The starting design is a 78-residue minibinder that lays its first two helices across type II secretion system protein H from Brachymonas denitrificans.

Target: MTRSRGFTLPELLVTLTLLATASTLAIPAYRDWQSRIELQEASASFIAAAHAARSHALATGRNALVQAHDGDWNAGWRVFGDADGDGEWNADVDTLLQERSYPKQAISISAPATATGNANTLKQGYLAFNGQGFARNREGSLANGRLEFRLHDRLRAVFFYRTGRIRTCDDEACS

Starting binder: GHSDDDVSEGGFSLKESAKDVKDLSKIVANGEFEHIENDIELAKMMIRMLRKHPGNPRAEALIARLQMLLARLQAVAQ

This is the structural model for those sequences.
Amino acid sequence: MTRSRGFTLPELLVTLTLLATASTLAIPAYRDWQSRIELQEASASFIAAAHAARSHALATGRNALVQAHDGDWNAGWRVFGDADGDGEWNADVDTLLQERSYPKQAISISAPATATGNANTLKQGYLAFNGQGFARNREGSLANGRLEFRLHDRLRAVFFYRTGRIRTCDDEACS
Amino acid sequence: GHSDDDVSEGGFSLKESAKDVKDLSKIVANGEFEHIENDIELAKMMIRMLRKHPGNPRAEALIARLQMLLARLQAVAQ
């Protein structure tokens, strides 16, 4: 009747076993969920940069663009208004809207080639909008684009259309 | 007020519009129909923007070209 209120050795062992078992199931699910959130946040950051460029272009009637650092989207990007119209960042004349650098990250950002005669403008490290909000490539032609964000075995892709519209997809929905 | 008031308003440019129409014409001529629904919308957006400048002969010429391109795109999309 007046017995100990503590755990017995078998009760403690069962409890530890259940906690260990639950942890082995929960850790992979947490990693998968965290990977998807990180991809969503990284892609949303890029989409916000594109919207900032497009909004500036619409407001000013001049080109604005998102340019990868050293042609490498993994290094980040610069968003600017192209005041002299040369499509290149020039700190003396261009208006800086946003800059982002990725010194360390696990997310891989890449641009595949498109299937038609149109080059993927994102593969050029370049996404420009004209004064009507339409997307252009480095050659100044209307262009579509695709950028892929990968973390572990997850994919999120961002598509840019000549209209300036943006679409996203995840994993198998991107095929 | 000149008939060119549309050039100074909201960043609109007939030169930029003409370039965009030329680019769309090349897309259609090359058979680049991978995203045809977006290009149909693009043509419609261009027409809508140009119609904000009635009476301008250059804008009306561009609208006529765009209507031809739109019809070709819609026929392909069927």
């Amino acid at each position: 009747m007046t017995r100990s209120r503590g755990f017995t050795l078998p009760e403690l062992l069962v409890t530890l076993t259940l906690l260990a078992t639950a942890s082995t199931l929960a850790i992979p699910a947490y990693r998968d969920w965290q990977s998807r959130i990180e991809l969503q946040e990284a892609s949303a950051s890029f989409i916000a940069a594109a919207h900032a460029a497009r909004s500036h272009a619409l407001a000013t009637g001049r080109n604005a663009l998102v340019q990868a650092h050293d042609g490498d989207w993994n290094a980040g990007w610069r968003v600017f208004g192209d005041a002299d119209g040369d499509g290149e960042w020039n700190a003396d004349v261009d208006t800086l809207l946003q800059e982002r650098s990725y010194p360390k990250q696990a997310i891989s950002i890449s641009a595949p080639a498109t299937a038609t005669g149109n080059a993927n403008t994102l593969k050029q490290g370049y996404l420009a909008f004209n004064g009507q909000g339409f997307a252009r490539n480095r050659e100044g032609s209307l262009a579509n684009g695709r950028l892929e964000f990968r973390l572990h075995d997850r994919l999120r892709a961002v598509f840019f259309y000549r209209t300036g519209r943006i679409r996203t997809c995840d994993d198998e929905a991107c095929s | 007020g000149h008939s060119d008031d549309d050039v100074s308003e909201g960043g609109f440019s007939l030169k930029e519009s003409a370039k965009d129409v030329k680019d769309l014409s090349k897309i259609v001529a090359n058979g680049e129909f991978e995203h045809i629904e977006n290009d149909i919308e693009l043509a419609k957006m261009m027409i809508r923007m140009l119609r904000k400048h009635p009476g301008n002969p250059r804008a009306e010429a561009l609208i006529a070209r765009l209507q031809m391109l739109l019809a070709r795109l819609q026929a392909v999309a069927q």

On the binder's first helix, E16 and D20 form salt bridges with target R136. On its second, L42, M45 and M46 gather around target F134, while D39 pairs with target R162. All structures and binding effects here are computed from a model's assessment of the interface, and none is measured. Each candidate changes binder residues in the best design so far and is compared with that design.

## Candidate 1: D20E/L42F

Besides its salt bridge, D20 hydrogen-bonds to target N130 and touches L142, while L42 rests against target F134, R162 and T163. As a result of D20E/L42F, much of the predicted affinity is lost. The model finds no reliable placement for the binder, perhaps because one or both larger side chains crowd the interface.

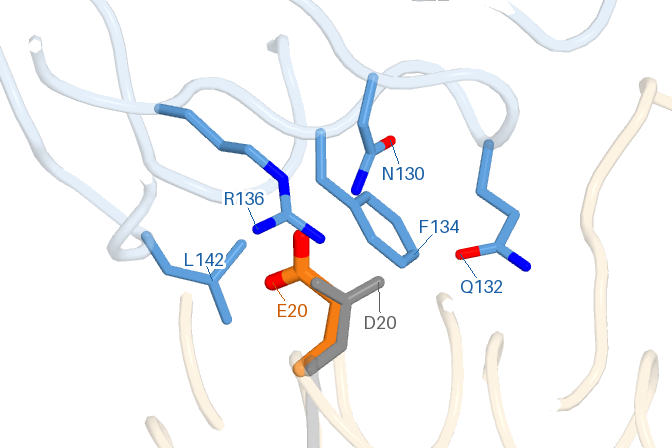
D20E laid onto the earlier pose near target N130 and R136, with the old side chain gray, the new one orange and target residues blue. Dashes in these pictures mark polar contacts in a single prediction; the discussion ignores those that don't recur across predictions.

## Candidate 2: E16L/E34A

E16 pairs with target R136, and E34, in the loop between the helices, grazes target T116. What E16L/E34A does is sharply reduce predicted binding. No convincing complex emerges. Leucine cannot make the salt bridge, a plausible cause, though E34A may contribute.

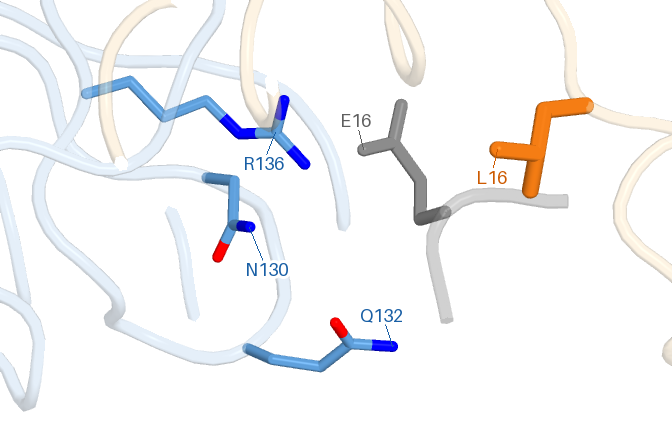
E16L laid onto the earlier pose beside target N130, Q132 and R136.

## Candidate 3: D23F/N38D

D23, on the first helix, touches target S141 and L142 and hydrogen-bonds to the L142 backbone. N38, on the second, leans on target Y161. The D23F/N38D variant is predicted to enhance affinity and becomes the best design so far.

F23 lies against L142 and R162, and D38 adds a salt bridge to target R165. The binder shifts, gaining a hydrogen bond from E16 to target N130 and moving K19 away from the like charge of R136. Both the ring's greasy surface and the new negative charge could help.

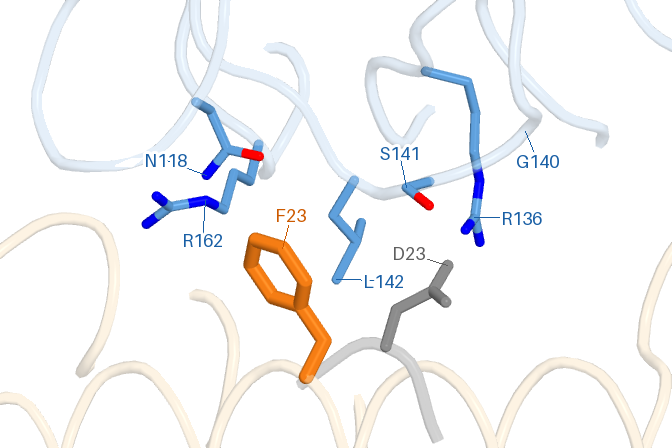
D23F with target S141, L142 and R162.

## Candidate 4: G10Y/K19E

G10, in a loop, hydrogen-bonds through its backbone to target Q132, and K19, on the first helix, skims target E139, G140 and S141. The computed verdict on G10Y/K19E is a large loss. The binder moves, and neither new residue holds a lasting contact. Repulsion between E19 and E139 is one possible reason.

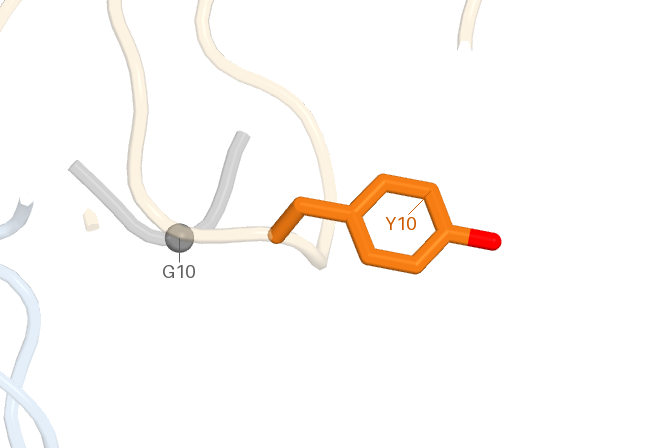
G10Y, with no target residue close enough to draw.

## Candidate 5: D4N/I27L/E32D

D4 sits clear of the target, I27 on the first helix just reaches target R162, and loop residue E32 brushes target G117. The model suggests that D4N/I27L/E32D leaves affinity higher than before, so these changes are carried forward too.

L27 settles against R162, while N4 stays clear and D32 only grazes target N118. Nearby, E34 gains a hydrogen bond to N118, and D38 bonds to the backbone of target R162 and T163. The region seems to fit more snugly, though no single change can take the credit.

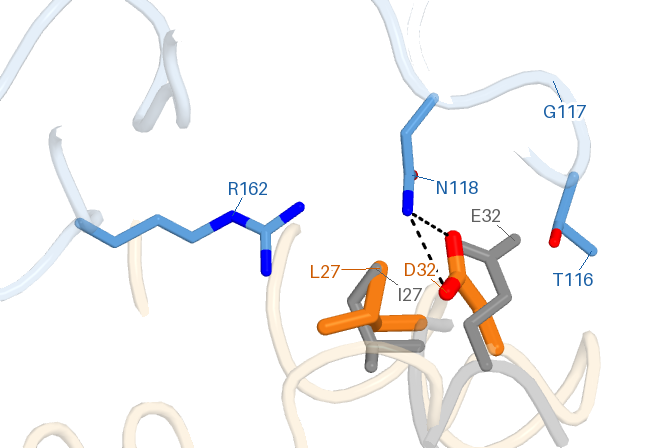
I27L and E32D near target G117, N118 and R162.

## Candidate 6: G10P/R65E

G10 now lightly touches target G61 and Q132, and R65, on the third helix, has no lasting target contact. Under G10P/R65E, the modelled interface becomes neither stronger nor weaker, and the changes are not kept. P10 skims target T60 and G61, and E65 stays away. Both positions look peripheral, although E34 loses its bond to N118.

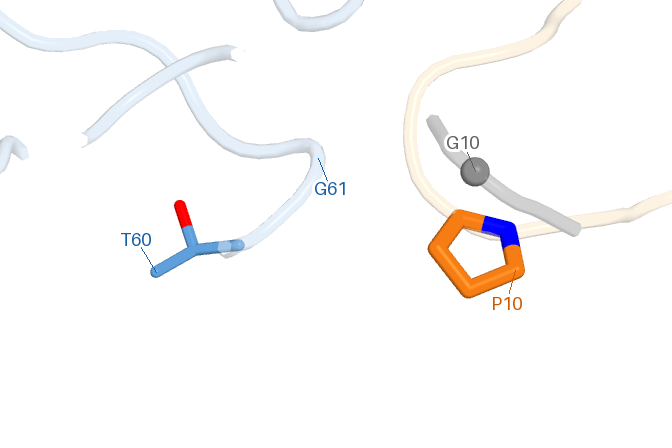
G10P beside target T60 and G61.

## Candidate 7: G10N/D20L/L42A

G10 is at the edge, but D20 pairs with target R136, and L42 nestles among target F134, L142, R162 and T163. With G10N/D20L/L42A, predicted affinity falls steeply. The model cannot dock the binder with confidence. Removing a salt bridge and shrinking a central hydrophobic side chain could each be costly.

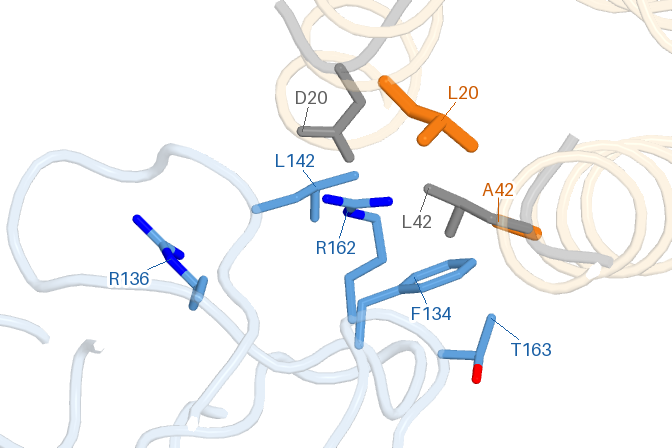
L42A and D20L with target F134, R136, L142, R162 and T163.

## Candidate 8: H35Y/D39E/L42Y

Loop residue H35 rests on target Y161, D39 pairs with target R162, and L42 fills the neighboring hydrophobic patch. H35Y/D39E/L42Y greatly reduces computed binding. No dependable pose results. Every replacement is larger, so crowding is a reasonable guess.

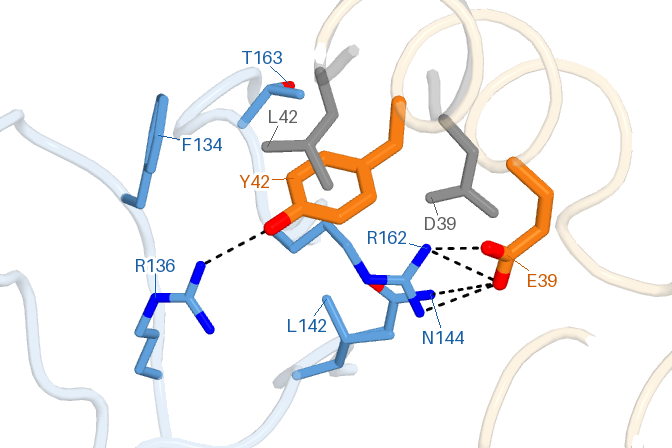
L42Y and D39E with target F134, L142, R162 and T163.

## Candidate 9: M49R/Q67K

M49, on the second helix, lies against target Q132, while Q67, on the third, is away from the interface. M49R/Q67K is predicted to reduce affinity.

R49 hydrogen-bonds to Q132 and reaches target F134, but L27 slips off R162, E34 loses N118, and D38 loses the T163 backbone. The local gains apparently fail to pay for those losses.

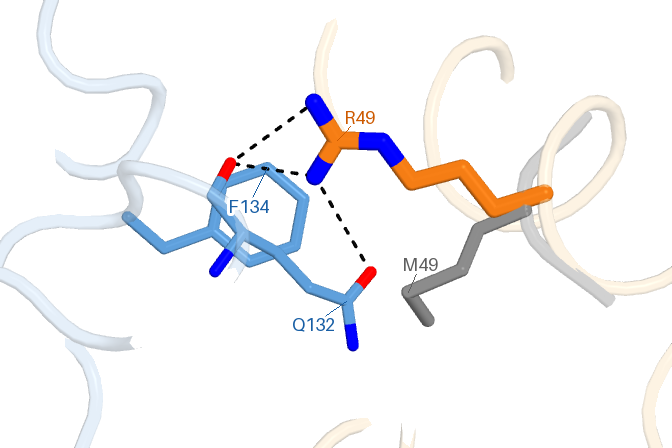
M49R with target Q132 and F134.

## Candidate 10: E34Q/E41Q

E34 hydrogen-bonds to target T116 and N118, and E41, on the second helix, sits against target T163. The computed verdict on E34Q/E41Q is a loss. Both glutamines make only glancing contact, and L27 loses its hold on R162, although H35 gains a bond to target N144. An amide accepts hydrogen bonds less strongly than a carboxylate, which may matter at position 34.

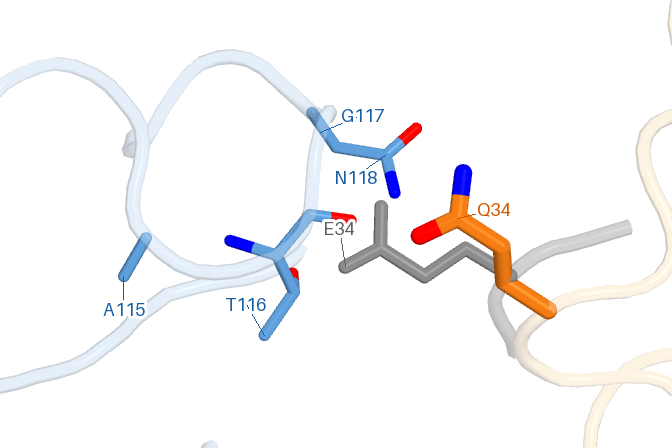
E34Q near target T116 and N118.

## Candidate 11: E34N/L42M

E34 ties the loop to target T116 and N118, while L42 occupies the patch beside target F134. The model suggests that E34N/L42M leaves affinity far lower than before.

M42 keeps leucine's neighbors, but N34 makes no hydrogen bonds to the target, and L27 and D38 lose contacts around R162. That points toward the loop, without clearing methionine.

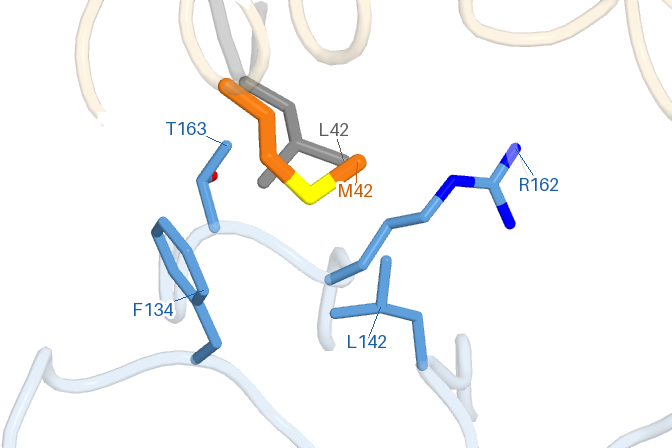
L42M among target F134, L142, R162 and T163.

## Candidate 12: D32Y/D38E/E41A

D32 grazes target N118, D38 touches target Y161 and bonds to the backbone of R162 and T163, and E41 rests on T163. Under D32Y/D38E/E41A, the modelled interface becomes weaker.

E38 forms a salt bridge with target R165 but gives up the backbone bonds. Y32 and A41 hardly engage, and E34 loses its hydrogen bonds. Aspartate's shorter reach may suit this stretch of backbone better.

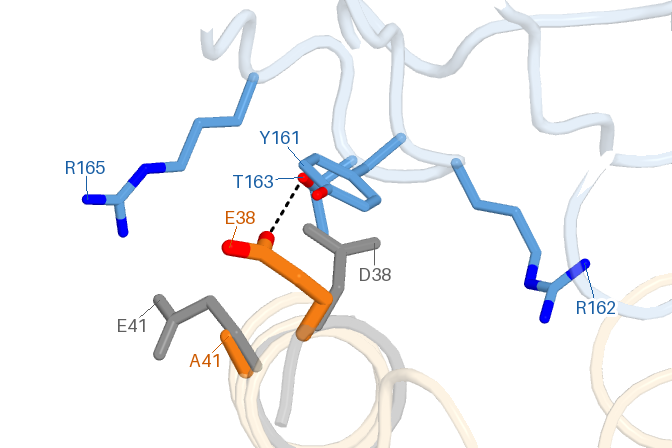
D38E and E41A near target Y161, R162, T163 and R165.

## Candidate 13: E34R/D38N

E34 hydrogen-bonds to target T116 and N118, and D38 to target R162 and T163. As a result of E34R/D38N, predicted affinity drops sharply. The binder has no trustworthy placement. Asparagine at 38 allowed a pose in the starting design, so suspicion leans toward the charge reversal at 34.

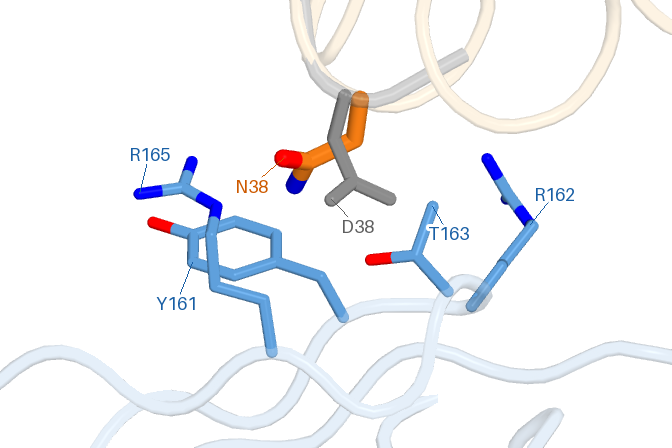
D38N laid onto the earlier pose near target Y161, R162, T163 and R165.

## Candidate 14: G11T/D39E/L42Q

Loop residue G11 brushes target G61 and Q132, D39 pairs with target R162, and L42 presses on target F134 and L142. G11T/D39E/L42Q cuts predicted binding severely. The model settles on no clear complex. A polar amide probably suits the hydrophobic patch poorly, though the other changes may share the blame.

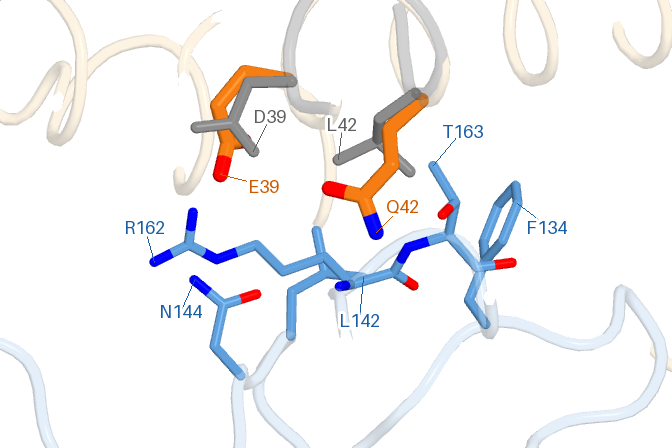
L42Q and D39E laid onto the earlier pose near target F134, L142 and R162.

## Candidate 15: F12R/D20N

Loop residue F12 just reaches target Q132, and D20 pairs with target R136. F12R/D20N is predicted to reduce affinity greatly.

R12 lands near the like charge of target R62. N20 bonds to Q132 and touches target F134 and L142, but the binder shifts, and neither N20 nor E16 forms a salt bridge with R136. Repulsion and lost charge pairing are both likely contributors.

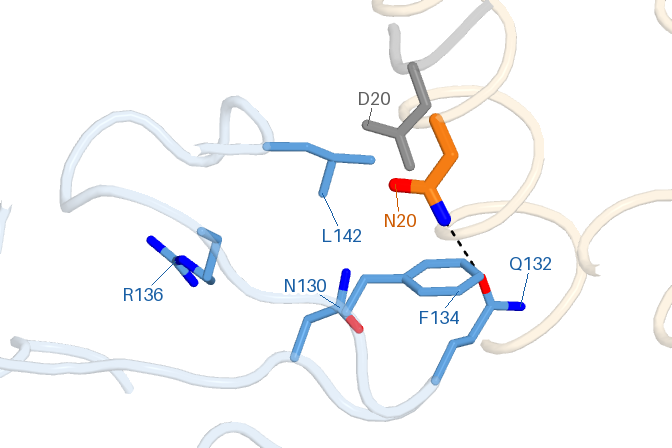
D20N with target Q132, F134, R136 and L142.

## What the target wants

The best design overall is candidate 5, carrying D4N/D23F/I27L/E32D/N38D. It has a confidently modelled interface and is predicted to bind far better than the start.

Final binder: GHSNDDVSEGGFSLKESAKDVKFLSKLVANGDFEHIEDDIELAKMMIRMLRKHPGNPRAEALIARLQMLLARLQAVAQ

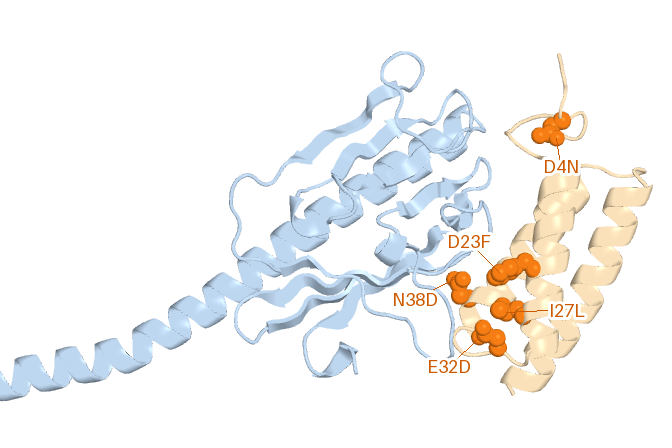
The final complex, with the target pale blue, the binder pale orange and side chains that differ from the start as orange spheres.

Every candidate combines changes, so preferences at single positions are inferences. The predictions favor acids facing the target's arginines: binder E16 and D20 at R136, and D39 at R162. They also favor glutamate at 34 for target T116 and N118, and a short aspartate at 38 for the backbone of R162 and T163.

Between these polar anchors, the predictions favor hydrophobic side chains: binder L42, M45 and M46 around target F134, F23 across L142 and R162, and L27 against R162. At the rim, binder H35, E41 and M49 rest on target Y161, T163 and Q132, respectively.

Every candidate that replaces D20, E34 or L42 is predicted to bind worse, even with a similar side chain. The predictions argue against neutralizing or lengthening the anchoring acids, placing like charges together, and gaining a local hydrogen bond at the expense of the fit around target R162.